The target is the DUF4926 domain-containing protein from Spirosoma telluris, possibly just one domain of it.

Target sequence: MEKSLQLLDIVALLSELPDEKLSIGQVGTIVEELADNVYEVEFADSKGRTLTTCAVEAKDLLKLTHELAV

Starting nanobody, numbered sequentially along its chain: QVQLQESGGGLVQPGGSLRLSCAASGFISSIILMRWYRQAPGEEREFVAFIVIADGVTNYADSVKGRFTISRDNGKNTLYLQMNSLKPEDTAVYFCVAGTDSMTESWGQGTQVTVSS

Predicted structure:
């Protein structure tokens, strides 16, 4: 069974979004599905305070799994 | 808070190799993804590679693909960047960056890599 992106998934950005000052590997959270394969993703800025949201295509997102520490 | 300390930079000839290290300390259980970035003089910061902590998935910039390898040591919370076939264009300050489950970022101080004959 293939896993798909869904609300509240933690994701990493796979492309540069320079107008948003976001770069590859930046971690965000899906907050809304805007269209088929398009999601509203919430990111922290590089200073860790102001959140930025933007629309990102699913192909530019990597779902992250946070493994619980032992 | 997460603290990062890079090491392993230096001067190397074209075609040579270096291995960078980044030691993580502090609240390291919150780290979910680690990255290497670099910045050459007068340039914007450039993504180099990332590794996802939980499953080891990696991603590389096209400019380094096949020459650089990102990895980590589970027992020491240390991130590595093996750099082979170095070119003058790889000259930069290399930064280790940790992304957390709260979407915050921690940056190291950087380590200089200089590729020059």
């Amino acid at each position: 069974m293939e896993k798909s992106l869904q609300l509240l998934d933690i994701v990493a950005l796979l492309s540069e979004l320079p107008d948003e000052k976001l770069s590859i590997g930046q971690v965000g959270t899906i907050v809304e599905e805007l269209a088929d394969n398009v999601y509203e993703v919430e990111f922290a800025d590089s200073k860790g305070r102001t959140l930025t949201t933007c629309a990102v295509e699913a192909k530019d997102l990597l779902k992250l799994t946070h493994e619980l520490a032992v | 808070q997460v603290q990062l300390q890079e090491s392993g930079g230096g001067l190397v000839q074209p075609g040579g190799s270096l291995r960078l290290s980044c030691a993580a300390s502090g609240f390291i259980s919150s780290i979910i993804l680690m990255r290497w970035y670099r910045q050459a003089p007068g340039e914007e910061r450039e993504f180099v590679a990332f590794i996802v902590i939980a499953d080891g998935v990696t991603n590389y910039a096209d400019s380094v693909k096949g020459r650089f390898t990102i990895s980590r040591d589970n027992g020491k919370n240390t991130l590595y960047l093996q750099m082979n076939s170095l070119k003058p264009e790889d000259t930069a300050v290399y930064f280790c960056v940790a992304g957390t489950d709260s979407m915050t970022e921690s940056w190291g101080q950087g380590t200089q890599v200089t590729v020059s004959s």

All structures and changes in binding described here are computed predictions, not measurements.

Which label fits E105R in the starting binder: beneficial, detrimental, or neutral?

Prediction: Detrimental. Glu105, in the binder's CDR3, only brushes the target's Gln26 and Ser46. With the charge reversed, the complex has no reliable modelled pose, a result that such faint contacts do little to explain. The starting design remains the reference, the best so far.

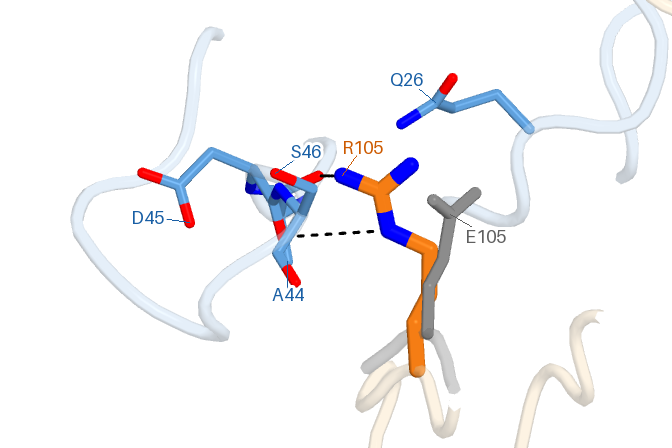
E105R near target Gln26, Ala44, Asp45 and Ser46, with the old side chain gray, the new one orange and target residues blue. Here and below, any dashes link polar atoms that lie close in one sampled model; the text goes by what most predictions agree on, which may be fewer bonds.

Say we engineer L33D, D101E and E105P into the binder. Gain, loss, or no real change in binding?

Prediction: A large loss. In the reference, CDR1's Leu33 rests against target Gly25 and Leu64, while CDR3's Asp101 hydrogen-bonds to target His66. The variant cannot be placed confidently. A charge on that nonpolar patch may be costly, though the longer Glu101 or rigid Pro105 could also contribute.

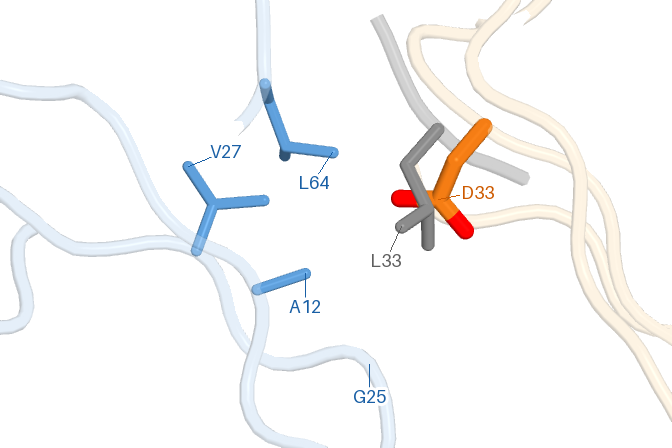
L33D beside target Ala12, Gly25, Val27 and Leu64.

Does the variant with D55N and E105R hold on to the target more tightly?

Prediction: Seemingly not; its grip loosens sharply, and its pose is uncertain. It fares worse than E105R alone, suggesting that neutralizing Asp55 adds a cost here. This CDR2 residue has no steady target contact, so the reason is unclear.

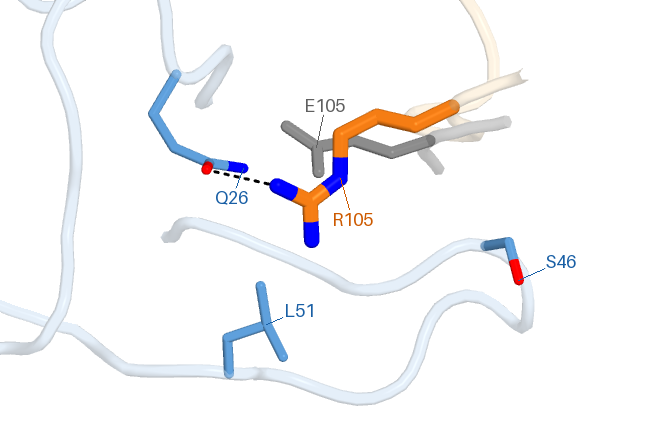
E105R with target Gln26, Ser46 and Leu51.

Does the binder bind the target better with S30A and R35G?

Prediction: No, worse. In CDR1, Ser30 merely grazes target His66, but Arg35 lies against target Gly25 and hydrogen-bonds to the backbone of Ile24 and Gly25. No dependable pose emerges. Glycine probably leaves a gap there, although the two mutations are not separated.

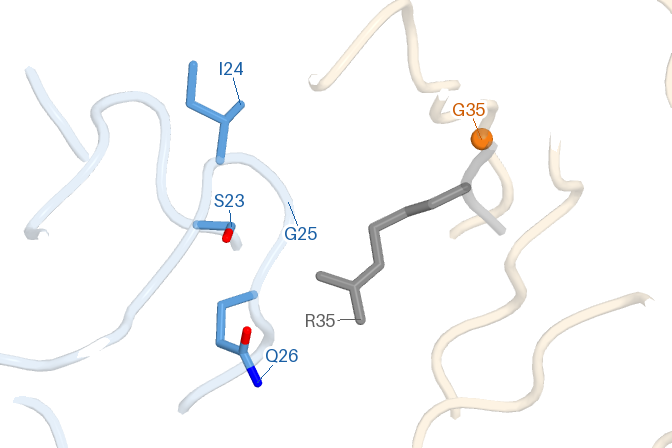
R35G facing target Ser23, Ile24, Gly25 and Gln26.

What happens to binding in the variant with L33Y and T100R?

Prediction: It likely drops steeply, with no convincing fit to the target. Tyrosine may be too bulky for the binder's Leu33 site against target Gly25 and Leu64. Arginine also brings size and charge to CDR3's Thr100, which just reaches the target's nonpolar Val27. Either could be responsible.

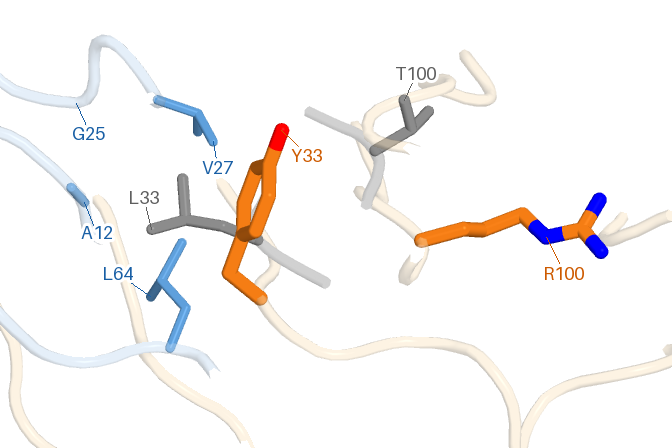
L33Y and T100R around target Ala12, Gly25, Val27 and Leu64.

Choose one label for L33I, F50V and V52R together: beneficial, detrimental, or neutral.

Prediction: Strongly detrimental, and the binding geometry is left unresolved. In the reference, CDR2's Phe50 covers target Leu14, Ile24, Gly25 and Leu62, while Val52 and Leu33 meet target Leu64. Valine may be too short at 50, arginine too polar at 52, or isoleucine the wrong shape at 33.

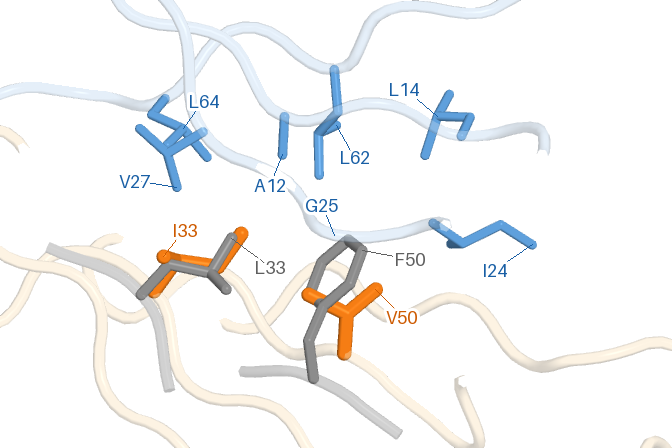
L33I and F50V among target Leu14, Ile24, Gly25, Leu62 and Leu64.

Suppose we introduce S29A, S30K and R35G. Gain, loss, or no real change?

Prediction: A large loss, without a trustworthy pose. Both CDR1 serines sit at the fringe, near target His66. Stripping away the binder's Arg35 side chain is again a plausible cause, but the steeper fall than with S30A and R35G suggests that the serine replacements also matter.

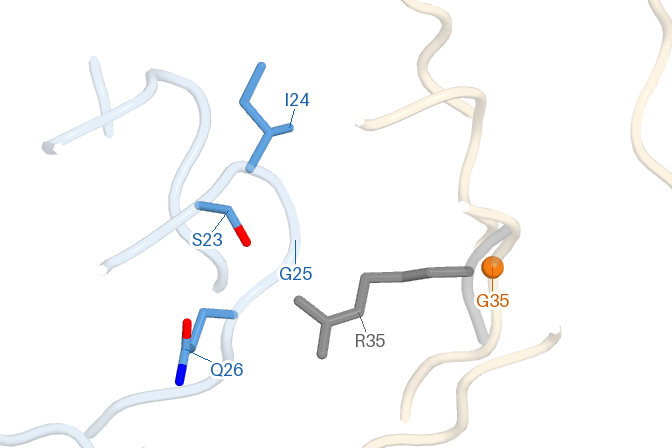
R35G overlaid on the reference pose, with target Ser23, Ile24, Gly25 and Gln26.

Does the variant with T100G and D101R grip the target more tightly?

Prediction: Seemingly not; its grip stays similar. The pose shifts, and the binder's Gly100 skims target Val27 much as threonine did. Position 101 gives up its hydrogen bond and packing with target His66, and the arginine leans on target Ile10 instead. The exchange appears roughly even, implying that the His66 bond is replaceable. The reference is unchanged.

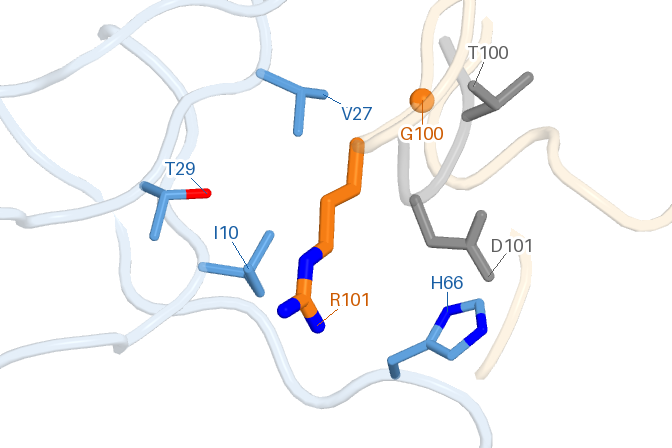
D101R and T100G with target Ile10, Val27, Thr29 and His66.

Is binding better with N59G and M103F?

Prediction: No, worse. CDR3's Met103 fits against the target strand at Val27 and Gly28, while CDR2's Asn59 lightly touches target Leu14 and Ile24. The variant has no well-defined pose. A rigid ring may fit poorly where flexible methionine lay, or glycine may loosen CDR2.

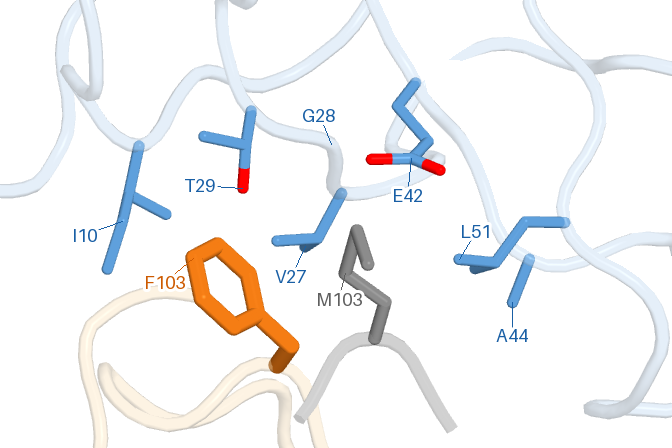
M103F near target Ile10, Val27, Gly28 and Ala44.

What becomes of binding with F50Y and V52L?

Prediction: It likely falls a long way, and the model finds no firm placement. Both mutations enlarge CDR2 side chains that already meet the target, Phe50 around Leu14, Ile24 and Leu62, and Val52 at Leu64. This nonpolar surface may lack room for an added hydroxyl or a longer branch.

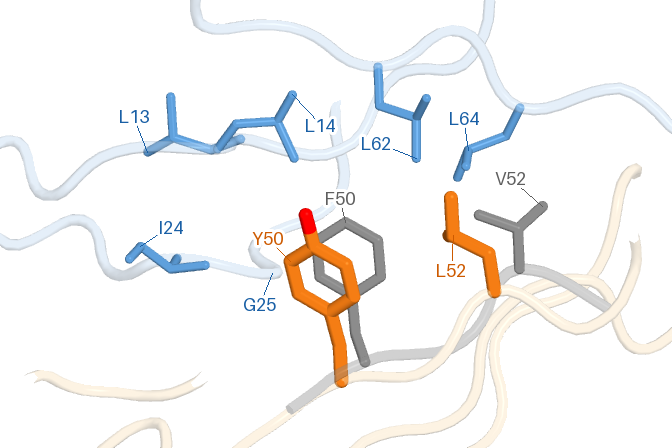
F50Y and V52L against target Leu14, Ile24, Leu62 and Leu64.

How would you label S30E with M103L: beneficial, detrimental, or neutral?

Prediction: Beneficial. The binder's Leu103 keeps methionine's contacts with target Val27 and Gly28, and Glu30 stays at the edge of target His66, as serine did. Leucine may offer similar hydrophobic cover with less flexibility to lose, but the unchanged contacts cannot show which mutation helps. Both carry forward into the new reference.

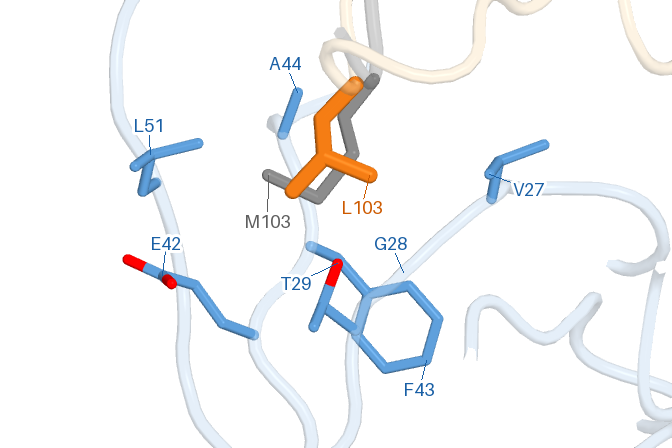
M103L beside target Val27, Gly28, Thr29 and Ala44.

Say we add D55N and E105R to this reference. Gain, loss, or no real change?

Prediction: A large loss. The binder's Asp55 now just reaches target Leu68, and Glu105 brushes target Gln26, Asp45 and Ser46. The pair again leaves the pose in doubt, which these marginal contacts do not account for.

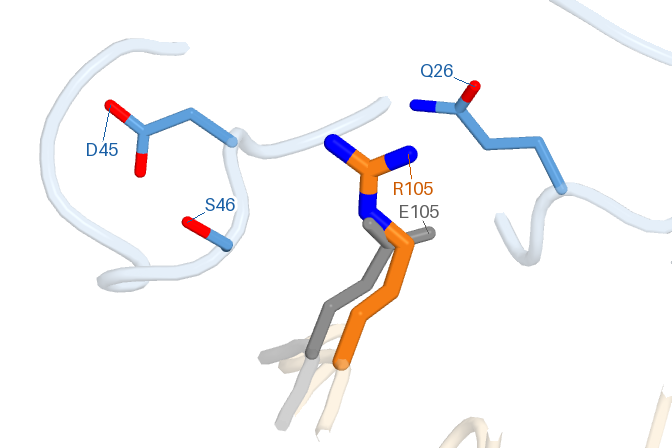
E105R near target Gln26, Asp45 and Ser46.

Does the reference hold on more tightly with E105R alone?

Prediction: Seemingly not; its grip loosens, though less than when D55N comes too. The binder's Arg105 hydrogen-bonds to the backbone of target Ala44 and settles against Asp45 and Ser46, where glutamate made only glancing contact. Those contacts look favorable and do not explain the decline, so the mutation is not kept.

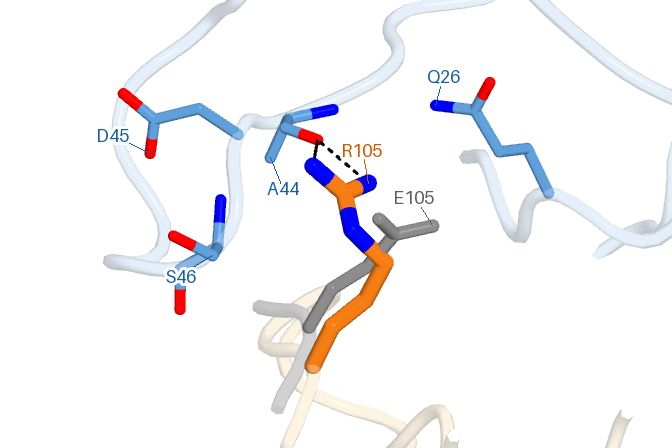
E105R with target Gln26, Ala44, Asp45 and Ser46.

Does the binder bind better with R35I and F50L?

Prediction: Yes, better. The binder's Ile35 still lies against target Gly25, but gives up arginine's hydrogen bond to that backbone and its packing on Gln26. Leu50 touches the target's Leu14, Ile24, Gly25 and Leu62 more lightly than phenylalanine did.

The pose shifts. Binder Val52 gains contact with target Leu62, Asp55 with His66, and Leu103 with Ile10, while binder Leu33 leaves Gly25 and framework Tyr37 loses its bond and packing with Ser23. Two smaller hydrophobic side chains may let the binder seat itself better, though neither can be credited alone. This variant becomes the reference.

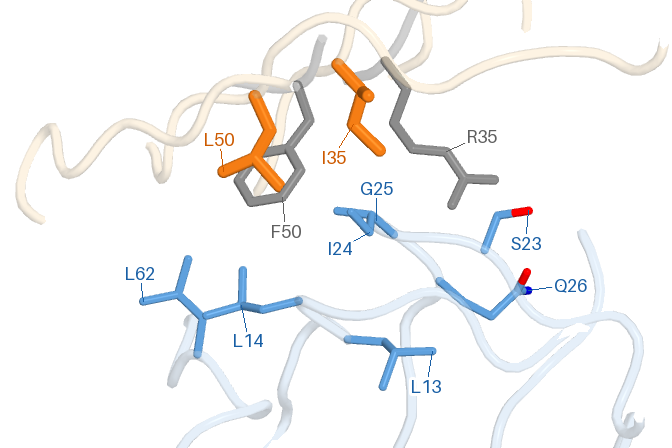
F50L and R35I facing target Leu14, Ser23, Ile24, Gly25, Gln26 and Leu62.

What happens to binding with L50S and T104S?

Prediction: It likely goes down a great deal, and no credible pose remains. Even in light contact, the binder's Leu50 may shield the hydrophobic patch at target Leu14, Ile24 and Leu62 in a way that small, polar serine cannot. CDR3's Thr104, which rests on target Lys47, also loses a methyl group.

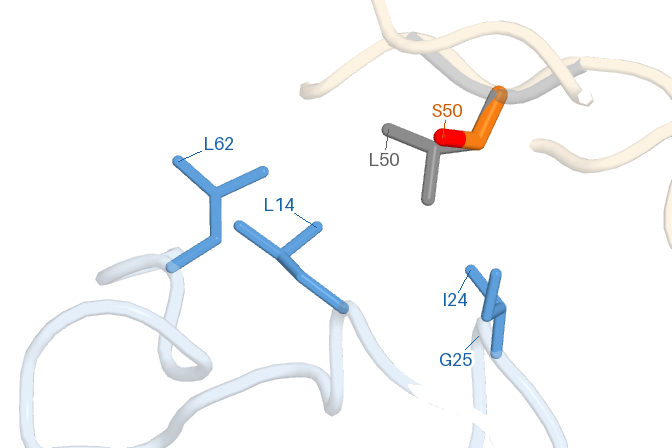
L50S overlaid on the reference pose, with target Leu14, Ile24, Gly25 and Leu62.

Pick a label for E105R in the current reference: beneficial, detrimental, or neutral.

Prediction: Beneficial. In the shifted pose, the binder's Glu105 already lies against target Ser46 and shares a backbone-to-backbone hydrogen bond with it. Arginine keeps that bond, and trades the Ser46 packing for a hydrogen bond to target Gln26 and contact with Val27. The mutation that hurt earlier now helps, probably because the new pose puts different partners within reach. It joins the reference.

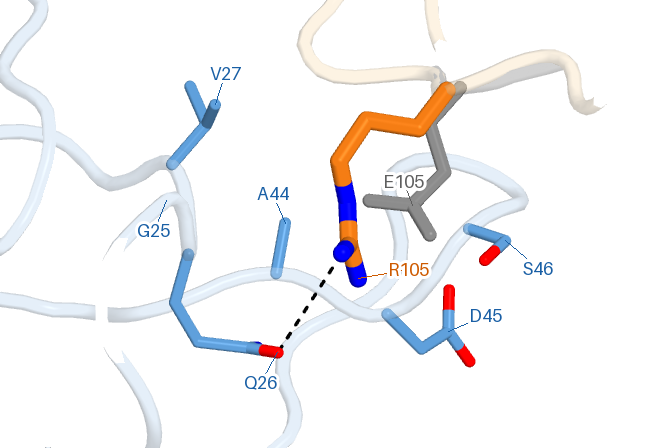
E105R among target Gln26, Val27, Asp45 and Ser46.

Say we engineer in D55N, G99A and D101I. Gain, loss, or no real change?

Prediction: Gain. The binder's Asp101 hardly reached target Ile10, whereas Ile101 packs against it, a natural hydrophobic match. Ala99 adds a faint touch on target Val27 where glycine had no steady contact. Asn55 keeps aspartate's hydrogen bond to target His66, with less packing.

Nearby, binder Leu103 gains target Val27, Ile32 leaves Ile10, and Arg105 exchanges Gln26 and Val27 for packing on Ser46. Ile101 is a plausible source of the gain, but it is not isolated, and D55N may simply be tolerated now. All three carry forward.

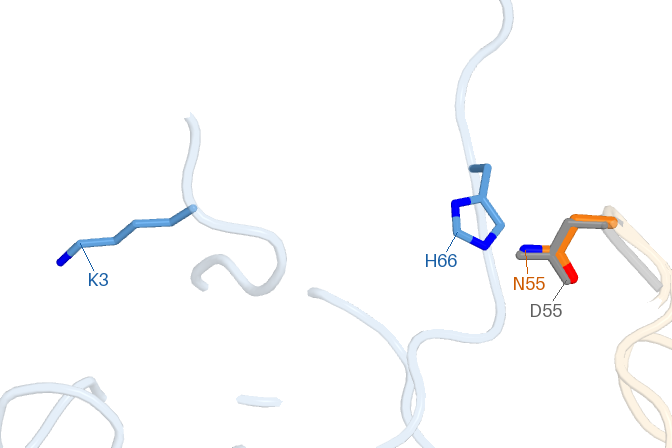
D55N with target Lys3 and His66.

Does the variant with L33P and A99F hold the target more tightly?

Prediction: Seemingly not; its grip loosens greatly, and its placement becomes unreliable. Proline may distort CDR1 and remove Leu33's contact with target Leu64. Phenylalanine may crowd target Val27, which the binder's Ala99 already touches. Neither mutation is kept.

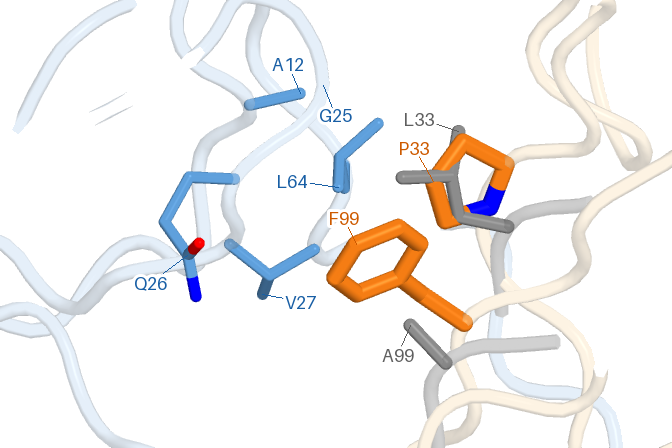
L33P and A99F near target Gly25, Gln26, Val27 and Leu64.

The best design overall carries S30E, R35I, F50L, D55N, G99A, D101I, M103L and E105R. Its predicted binding is far better than that of the start, and its interface is modelled with confidence.

Final sequence: QVQLQESGGGLVQPGGSLRLSCAASGFISEIILMIWYRQAPGEEREFVALIVIANGVTNYADSVKGRFTISRDNGKNTLYLQMNSLKPEDTAVYFCVAATISLTRSWGQGTQVTVSS

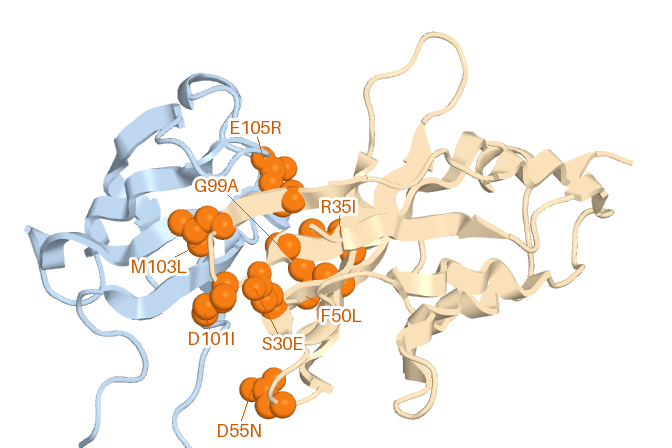
The final complex, with the target pale blue, the binder pale orange and side chains that differ from the start as orange spheres.

The predictions favor medium-sized aliphatic side chains over this target's hydrophobic strands. Binder Ile32, Leu33 and Val52 cover target Leu64, with Val52 also reaching Leu62. Binder Ile35 meets Gly25, and Leu50 lies lightly over the neighboring patch. In CDR3, Ile101 and Leu103 share target Ile10, and Leu103 extends to Val27 and Ala44.

Around this core, the modelled interface uses polar contacts: binder Tyr37 bonds to the backbone of target Ile24, Asn55 to His66, and the backbone of Arg105 to that of Ser46. Binder Phe47, Asn59 and Thr104 add packing on target Ile24, Leu14 and Lys47, respectively. Arginine at 105 and asparagine at 55 appear in improved designs only after the pose has shifted.

The predictions disfavor designs that replace the binder's Leu33, put glycine at 35, put valine, serine or tyrosine at 50, enlarge Val52, or place phenylalanine at 99 or 103. Each of these comes with other mutations, so they are cautions rather than individual verdicts. What this target appears to favor most is hydrophobic cover of the right size, even at the cost of a hydrogen bond.